# Mutating a minibinder against UniProt Q56419

The target was the protein with UniProt accession Q56419.

Target sequence: MEGRTLEEVQEEVFKRHGVLVPKKELEDLAKALEEAGLLLTEKVEARLKEEEEKLKRERPMRLAGLSYPEGEREARAFLEAFRASYPGEGEEARVLLMPHLEPSRVPEVYGAALAALEKTPPPERIYLVGVAHRPLKEKAAALPVPFQTPFGPALPDLPALQALDALLPFELFNTPLAFREEHSLELPLFFLKGRFPEARVLPLLVARRSPELGEALKVVLRDFPGLLVLAVDLSHVGPRFGDTPLTRTLAEEARRRDLGFLERLAEGEPEAALAFLGANPTRIDGVEVVASLLPLLRERKGKVLAHRLDLEAPTLSAVGAGTLVL

Starting binder: GDLIERLEELAEEVIRYLKEHGEEELAREIEEQIKDIIEALKSGDTESAIEILTELAETIARVLHRLGWPERLVQKVAWLIYDVARALGMSPEQIYEIAKRFARAIER

Folding the sequences together gives this model.
Amino acid sequence: MEGRTLEEVQEEVFKRHGVLVPKKELEDLAKALEEAGLLLTEKVEARLKEEEEKLKRERPMRLAGLSYPEGEREARAFLEAFRASYPGEGEEARVLLMPHLEPSRVPEVYGAALAALEKTPPPERIYLVGVAHRPLKEKAAALPVPFQTPFGPALPDLPALQALDALLPFELFNTPLAFREEHSLELPLFFLKGRFPEARVLPLLVARRSPELGEALKVVLRDFPGLLVLAVDLSHVGPRFGDTPLTRTLAEEARRRDLGFLERLAEGEPEAALAFLGANPTRIDGVEVVASLLPLLRERKGKVLAHRLDLEAPTLSAVGAGTLVL
Amino acid sequence: GDLIERLEELAEEVIRYLKEHGEEELAREIEEQIKDIIEALKSGDTESAIEILTELAETIARVLHRLGWPERLVQKVAWLIYDVARALGMSPEQIYEIAKRFARAIER
């Protein structure tokens, strides 16, 4: 019924099928379909409201048994195996960039993050900044509740979250449902909670560039010191991402782009890192996170510990992942 | 919701906990502060409520640090202080300062 009157529909049915349907019957059908749609909408809305209320109390594990083990003992062995996949030593991090890609696909990249955490004094809190894969009502959001892990609940740092909320020009606690399936927080959190079981967490998502978030976090981090974690993936190339099929040349270009981006971040030059990717939104997952957090990245020097461009042969696509300490 | 009911519930829980740990004078102090906040909320005296809320946050935070208050209770207190501060129309700077004071008192 895309802009057609009932009379036009009636005429087309007659032309195609030789049956004249009375206008009243078409009107009755339209009303019945509308009423059925209203009932379905009401059921969906009621279910979503119920899930939202549950998320206001806690965020349960969604990837246990899929991306990491559900049992605590097996989860600790899993962490040890990932650490072992990276033979290098880490460096102390005040800012850690790590992936949120499926851990089994980039084990040494997560292992490098664990190596950095070994050199990092246990923080009182972790600012975990992921990428929103579902729409947010604002540019950024937080969910100030315990996140369940195999190592016990990761407790929220409520005073720091409340201080952050107070400084922002929008409500920070704005889209609980966006956290329900958000792997960009859950996957890094498994590694962080396993290594720092007593640290509280600020679970944050960025949907779009928010300079206000970076300025507010700079103030909050001064008074509430902690580890800042950017849980971001890098290049996304190939047909799974709306691109041409991956070739050896395109893979090498993606790898160079990822490393050039990371190296400029490691030099304390986040604006140069963004400019290196060009004027348009890049195929790099975490651009909005980096662009939001510029005040926290400027003049902070560090080191790239690991990188992998994870090749997806069946889809002719790839995703980059890296570990950077600042 | 009903901030007064939440304040009354918190008062009962905090006072009971303090008395069980031999802190009757502090329990009386907190009980009086909560009563005064409730009265200020009912009368619309926001300036008095803000002053009392600030003092209450620090007092409760000192107790949390000293006695090792259960994390569930810490979270309940943190949310109530925040919700009351917003309901009173405190400025962003005032709310930030209360959150900072609470956190630092817990850490000390």

All structures and binding outcomes here came from computational prediction, and none was measured.

## Mutant 1: W79N, A99F, E107K

After W79N, A99F and E107K, the predicted affinity was lower, and the starting design remained the incumbent. Trp79, on binder helix 4, had rested against the target's Pro144, Leu158 and Phe173. Asparagine gave up that hydrophobic patch for a hydrogen bond to target Gln162, and the neighbouring binder Ala78 lost its contacts.

On binder helix 5, Phe99 kept the alanine's contacts with target Pro159 and Ala163 and added Gln162. Lys107 turned a repulsion with target Glu124 into a salt bridge but forfeited the one to Arg125. Losing the tryptophan's broad surface was a plausible cost, though the mutations were not separated.

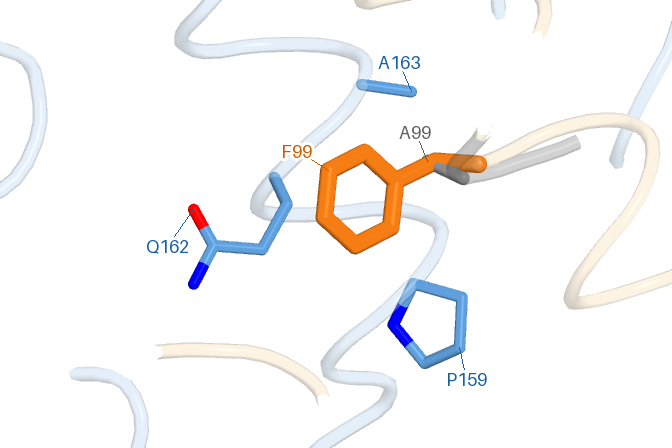
A99F is shown beside target Pro159, Gln162 and Ala163, with the old side chain gray, the new one orange and the target's residues blue. Dashes in these pictures mark polar contacts in a single prediction; the text counts only contacts that most of the models share.

## Mutant 2: Q75G, W79L, Y96F

For Q75G, W79L and Y96F, predicted binding was greatly weakened relative to the incumbent, which was kept. Binder Gln75 had touched target Leu158, as had Trp79. Tyr96, on binder helix 5, had lain against target Ala163, Leu167, Val219, Val220 and Asp223, hydrogen bonding to Asp223 and the Val219 backbone.

The mutant could not be placed reliably, so its contacts could not be read. Phenylalanine lacks tyrosine's hydroxyl, leucine covers less surface than tryptophan, and glycine tends to destabilize helices; any of these might have contributed.

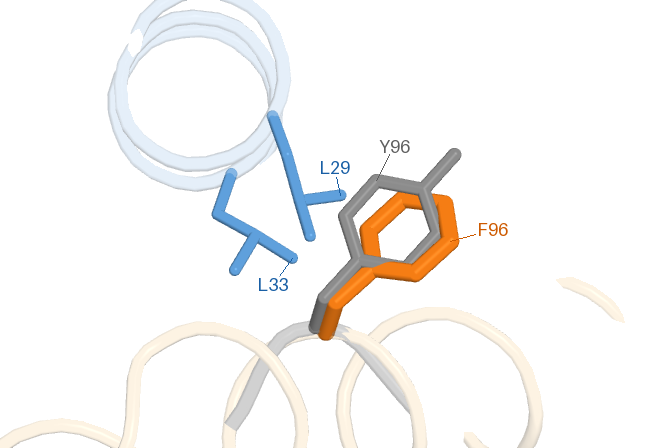
Y96F is shown with the old binder laid onto the new pose, alongside target Leu29 and Leu33.

## Mutant 3: W69A, R72E, I95F

With W69A, R72E and I95F in place, predicted binding rose slightly, and this mutant became the incumbent. Binder positions 69, in a loop, and 72, on helix 4, had no persistent target contact before or after. On helix 5, Phe95 sat against target Ala166 as the isoleucine had.

Binder Tyr82 picked up target Phe173, while the binder's Glu71, Arg86 and Ala99 let go of target Leu155, Glu171 and Pro159, respectively. This mixed exchange did not explain the small gain.

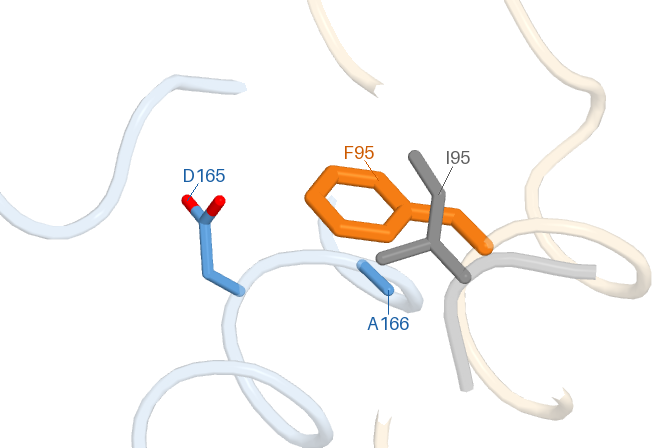
I95F is shown beside target Asp165 and Ala166.

## Mutant 4: Y82M, F95V

The Y82M, F95V mutant was predicted to bind worse than the incumbent and was dropped. Tyr82, on binder helix 4, had spanned target Gln162, Asp165 and Phe173 and hydrogen bonded to Asp165. Methionine touched only Gln162. Binder Val95 still reached target Ala166.

Elsewhere, the binder's Glu71 and Gln75 gained contacts around target Leu155, but its Ala78 lost Leu158 and Gln162, and its Ala103 lost Pro159. This partly polar stretch of the target probably suited a ring bearing a hydroxyl, although the smaller residue at 95 may also have mattered.

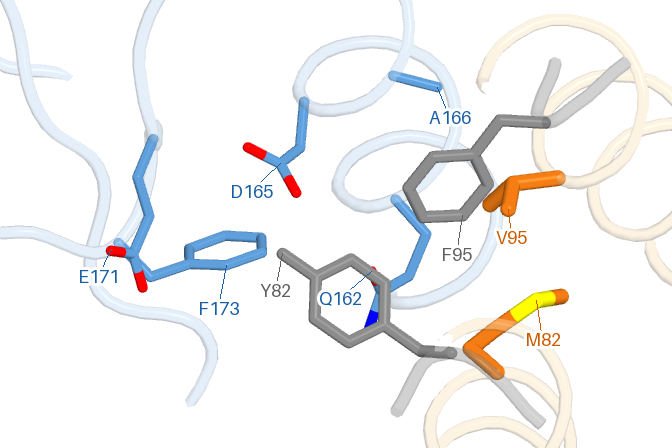
Y82M and F95V are shown with target Gln162, Asp165, Ala166, Glu171 and Phe173.

## Mutant 5: D83M, F95I

In the prediction, the D83M, F95I mutant appeared to bind far more strongly than the incumbent, and replaced it. Binder position 83, on helix 4, made no lasting target contact as either residue, and the restored Ile95 met target Ala166 as phenylalanine had.

The binder's Glu71, Arg86 and Ala99 recovered target Leu155, Glu171 and Pro159, while its Tyr82 left Phe173. This reversed the shifts of mutant 3, suggesting that residue 95 influenced how the helices were seated. The contacts did not account for the size of the gain, and neither mutation could be credited alone.

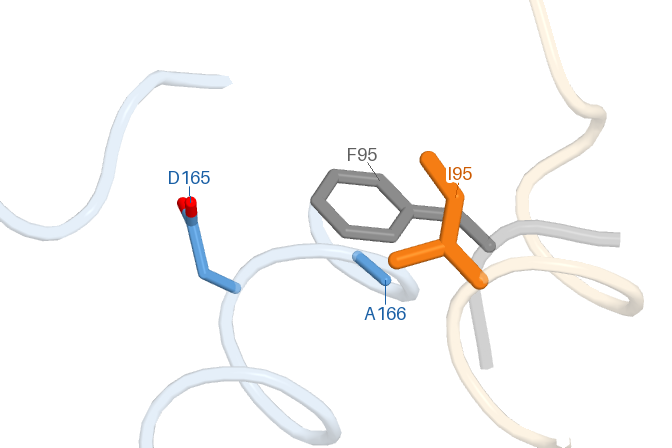
F95I is shown beside target Asp165 and Ala166.

## Mutant 6: A78Q, Y96V

After A78Q and Y96V, the computed affinity was about the same, so the incumbent stayed. On binder helix 4, Gln78 kept target Leu158 and added Pro159, but lost the alanine's backbone hydrogen bond to Gln162. Binder Val96 held only target Ala163 and Leu167, without the tyrosine's reach or hydrogen bonds.

Meanwhile, binder Glu71 traded target Leu155 for a salt bridge with Arg200, and binder Tyr82 gained hydrogen bonds to the target backbone at Gln162 and Ala166. Either such gains offset the loss, or Tyr96 mattered less than its contacts suggested.

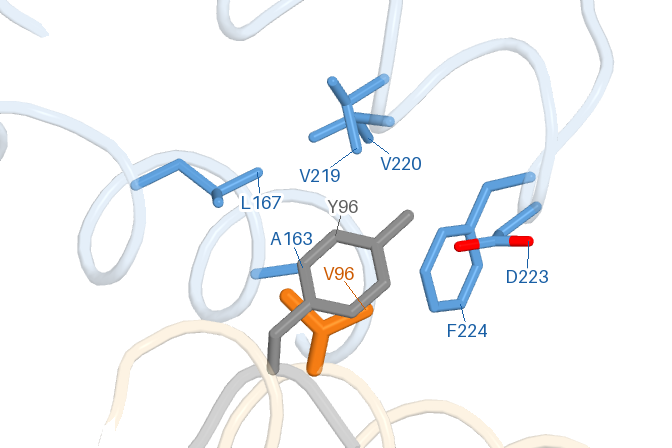
Y96V is shown with target Ala163, Leu167, Val219, Val220, Asp223 and Phe224.

## Mutant 7: Q75Y, R86N

With Q75Y and R86N on binder helix 4, predicted binding fell slightly, and neither was kept. Gln75 had touched target Pro156 and Leu158; tyrosine added Leu155 and a hydrogen bond to the Pro156 backbone. Arg86 had formed a salt bridge with target Glu171, whereas the shorter, neutral asparagine found no stable partner. The lost charge pair may have outweighed the tyrosine's added contacts.

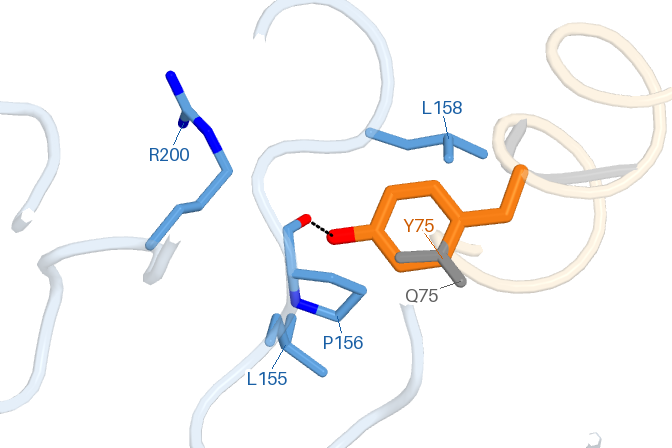
Q75Y is shown with target Leu155, Pro156, Leu158 and Arg200.

## Mutant 8: V74I, M83D

For V74I and M83D, modelled binding was slightly improved over the incumbent, and both were carried forward. Neither position on binder helix 4 engaged the target consistently, before or after. The only new contact was a hydrogen bond from binder Tyr82 to the backbone of target Gln162.

The larger isoleucine may have adjusted packing within the binder. Since Asp83 returned without a net penalty, methionine there was apparently dispensable in this background.

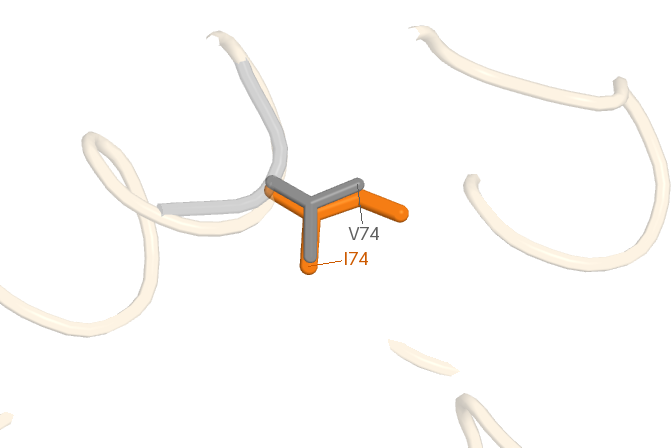
V74I is shown, with no target residue close enough to be drawn.

## Mutant 9: I74V, I98F

The I74V, I98F mutant was predicted to bind far worse, leaving the incumbent in place. Neither binder position 74 nor 98, on helix 5, held a target contact in either form. Binder Gln75 gained target Pro156 and binder Ala99 gained Gln162, so the contacts did not explain the drop. A bulky ring at 98 might have disturbed the binder's own packing.

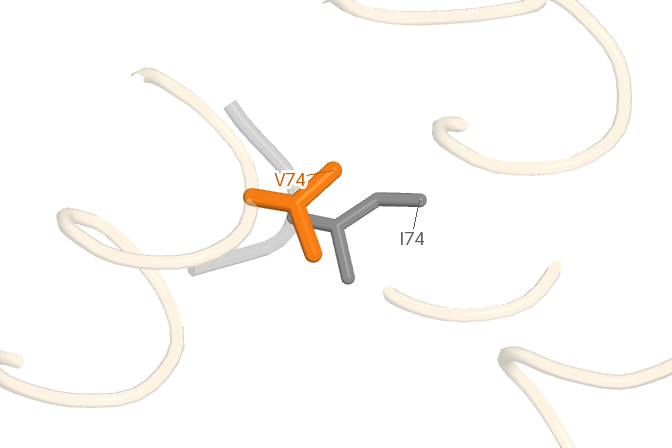
I74V is shown, with no target residue near enough to appear.

## Mutant 10: I74V, D83Y

As modelled, the I74V, D83Y mutant seemed to bind slightly less strongly than the incumbent and was set aside. Both binder positions remained without a regular target partner. Binder Gln75 and Glu107 gained contacts with target Pro156 and Arg200, respectively, while binder Tyr82 lost its hydrogen bond to the Gln162 backbone. Undoing V74I could have accounted for the small loss, but an effect of Tyr83 could not be excluded.

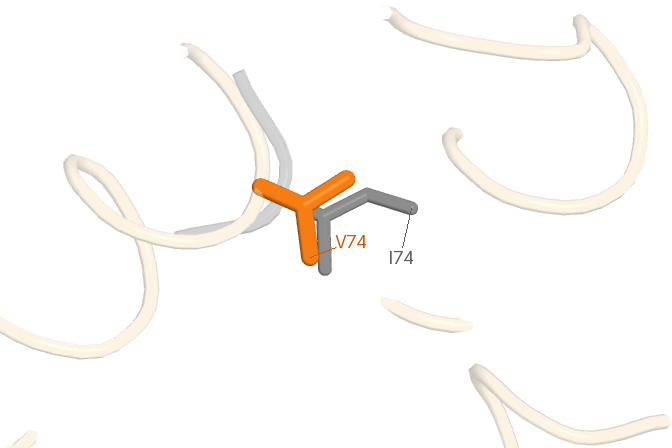
I74V is shown in close-up, with no target residue within drawing range.

## Mutant 11: I74V, I95L

After I74V and I95L, the expected affinity was lower, and the incumbent stood. Binder residue 74 again made no lasting target contact. Ile95 had sat against target Ala166, but leucine only grazed it, while binder Ala99 gained target Gln162. Leucine matches isoleucine in size but branches farther from the backbone, so shape may have mattered here, alongside any cost of Val74.

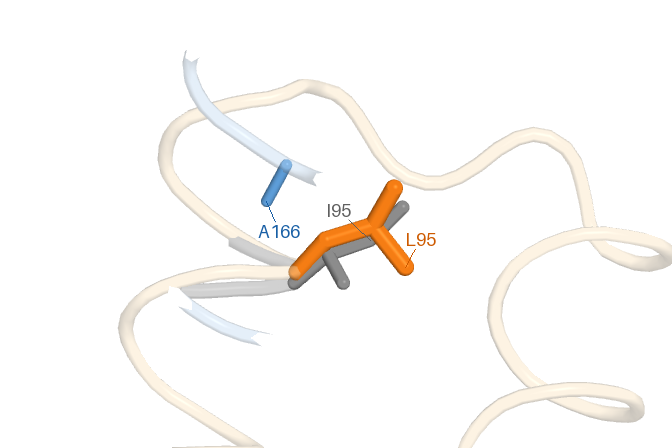
I95L is shown beside target Ala166.

## Mutant 12: I74V, K76Y

For I74V and K76Y, computed binding was slightly weakened relative to the incumbent, and both were discarded. Neither position on binder helix 4 held on to the target before or after, and the only loss was the packing of binder Lys100 against target Phe224. The resemblance to mutant 10 was consistent with a small cost from the shared I74V, without proving it.

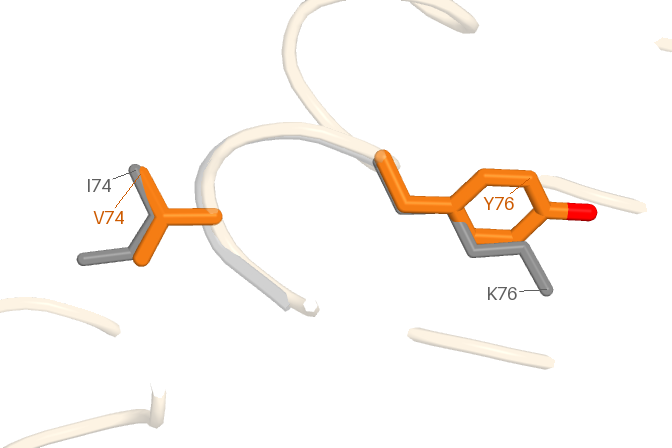
I74V and K76Y are shown, with no target residue close enough to be drawn.

## Mutant 13: E72D, I74M, E97D

With E72D, I74M and E97D in place, predicted binding rose, making this mutant the incumbent. Binder positions 72 and 74, on helix 4, and 97, on helix 5, had no persistent target contacts in either design. Binder Lys100 lost target Phe224 here too, so the contacts offered no explanation. The aspartates kept the negative charge on shorter side chains, and methionine offered a longer, more flexible hydrophobic one; any benefit was presumably indirect.

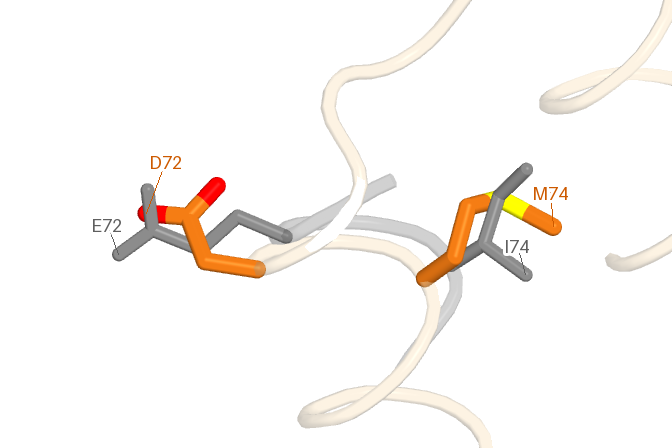
E72D and I74M are shown, with no target residue near enough to appear.

## Mutant 14: W79N, Y82H, I95F, Y96M, E107K

The mutant carrying W79N, Y82H, I95F, Y96M and E107K was predicted to bind far worse and was not kept. In the incumbent, binder Trp79 covered the target's patch around Leu158, and binder Tyr82 hydrogen bonded to Gln162, Asp165 and Ala166. The binder's Ile95, Tyr96 and Glu107 lay by target Ala166, Asp223 and Glu124, respectively.

No dependable binding arrangement emerged for the mutant. Replacing the large interface aromatics together probably removed too much complementary surface, though no single mutation could be blamed.

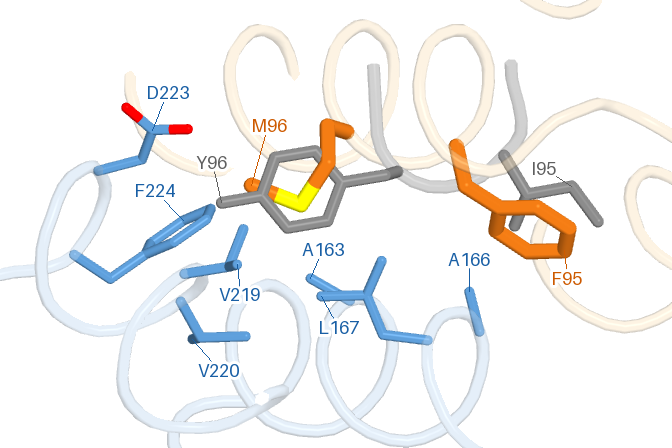
Y96M and I95F are shown with target Ala163, Ala166, Leu167, Val219, Val220, Asp223 and Phe224.

## Mutant 15: A78S, A87R, E93R, A99S, A103S

In the prediction, the A78S, A87R, E93R, A99S, A103S mutant seemed to bind slightly more strongly than the incumbent, and succeeded it. Binder Ser78 stayed against target Leu158 and hydrogen bonded to Gln162, where alanine had used its backbone. On binder helix 5, Ser99 kept target Pro159 and Ala163, and Ser103 kept Pro159 and Phe224. Serine was apparently small enough for these close approaches.

Binder positions 87 and 93 had no consistent target partner before or after. Binder Tyr96 added target Phe224, while binder Tyr82 lost its hydrogen bond to the Ala166 backbone. The small gain could not be assigned to any one mutation.

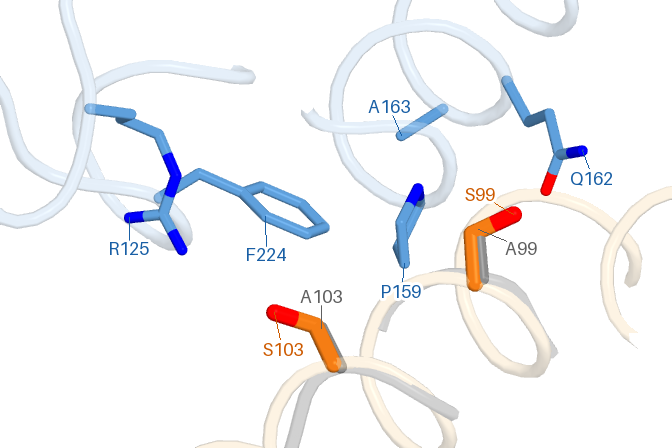
A99S and A103S are shown with target Arg125, Pro159, Gln162, Ala163 and Phe224.

## The resulting design

Mutant 15 was the best overall, with a confidently modelled interface and far better predicted binding than the start. It carried W69A, R72D, V74M, A78S, A87R, E93R, E97D, A99S and A103S.

Final binder: GDLIERLEELAEEVIRYLKEHGEEELAREIEEQIKDIIEALKSGDTESAIEILTELAETIARVLHRLGAPEDLMQKVSWLIYDVARRLGMSPRQIYDISKRFSRAIER

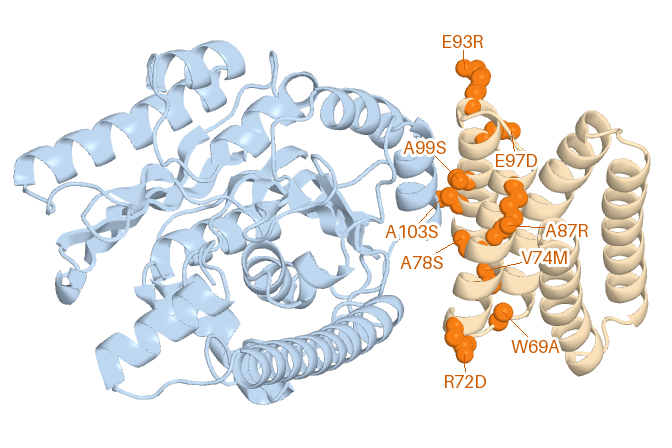
The whole final complex is shown with the target pale blue, the binder pale orange and the side chains that differ from the start as orange spheres.

## What this target wants from a binder

The predictions favored an interface carried by binder helices 4 and 5, with large aromatics at its centre. Trp79 covered the target's hydrophobic Pro144, Leu158 and Phe173, and Tyr82 supplied both a ring and hydrogen bonds at target Gln162 and Asp165. Every mutant replacing either fared worse, though always with other mutations present. Binder Tyr96 stretched from target Ala163 to Asp223, but valine there was tolerated alongside A78Q.

Around these, the predictions favored isoleucine at binder position 95 against target Ala166, and accepted alanine or serine at binder positions 78, 99 and 103. Complementary charges completed the final interface: binder Glu71 with target Arg200, binder Arg86 with target Asp165 and Glu171, and binder Lys100 with target Asp223. Positions without direct contacts also seemed to matter, with isoleucine and then methionine at binder position 74 accompanying predicted gains.

The predictions argued most strongly against replacing several interface aromatics at once. More tentatively, they disfavored phenylalanine at binder position 98, leucine at 95 and loss of the positive charge at 86.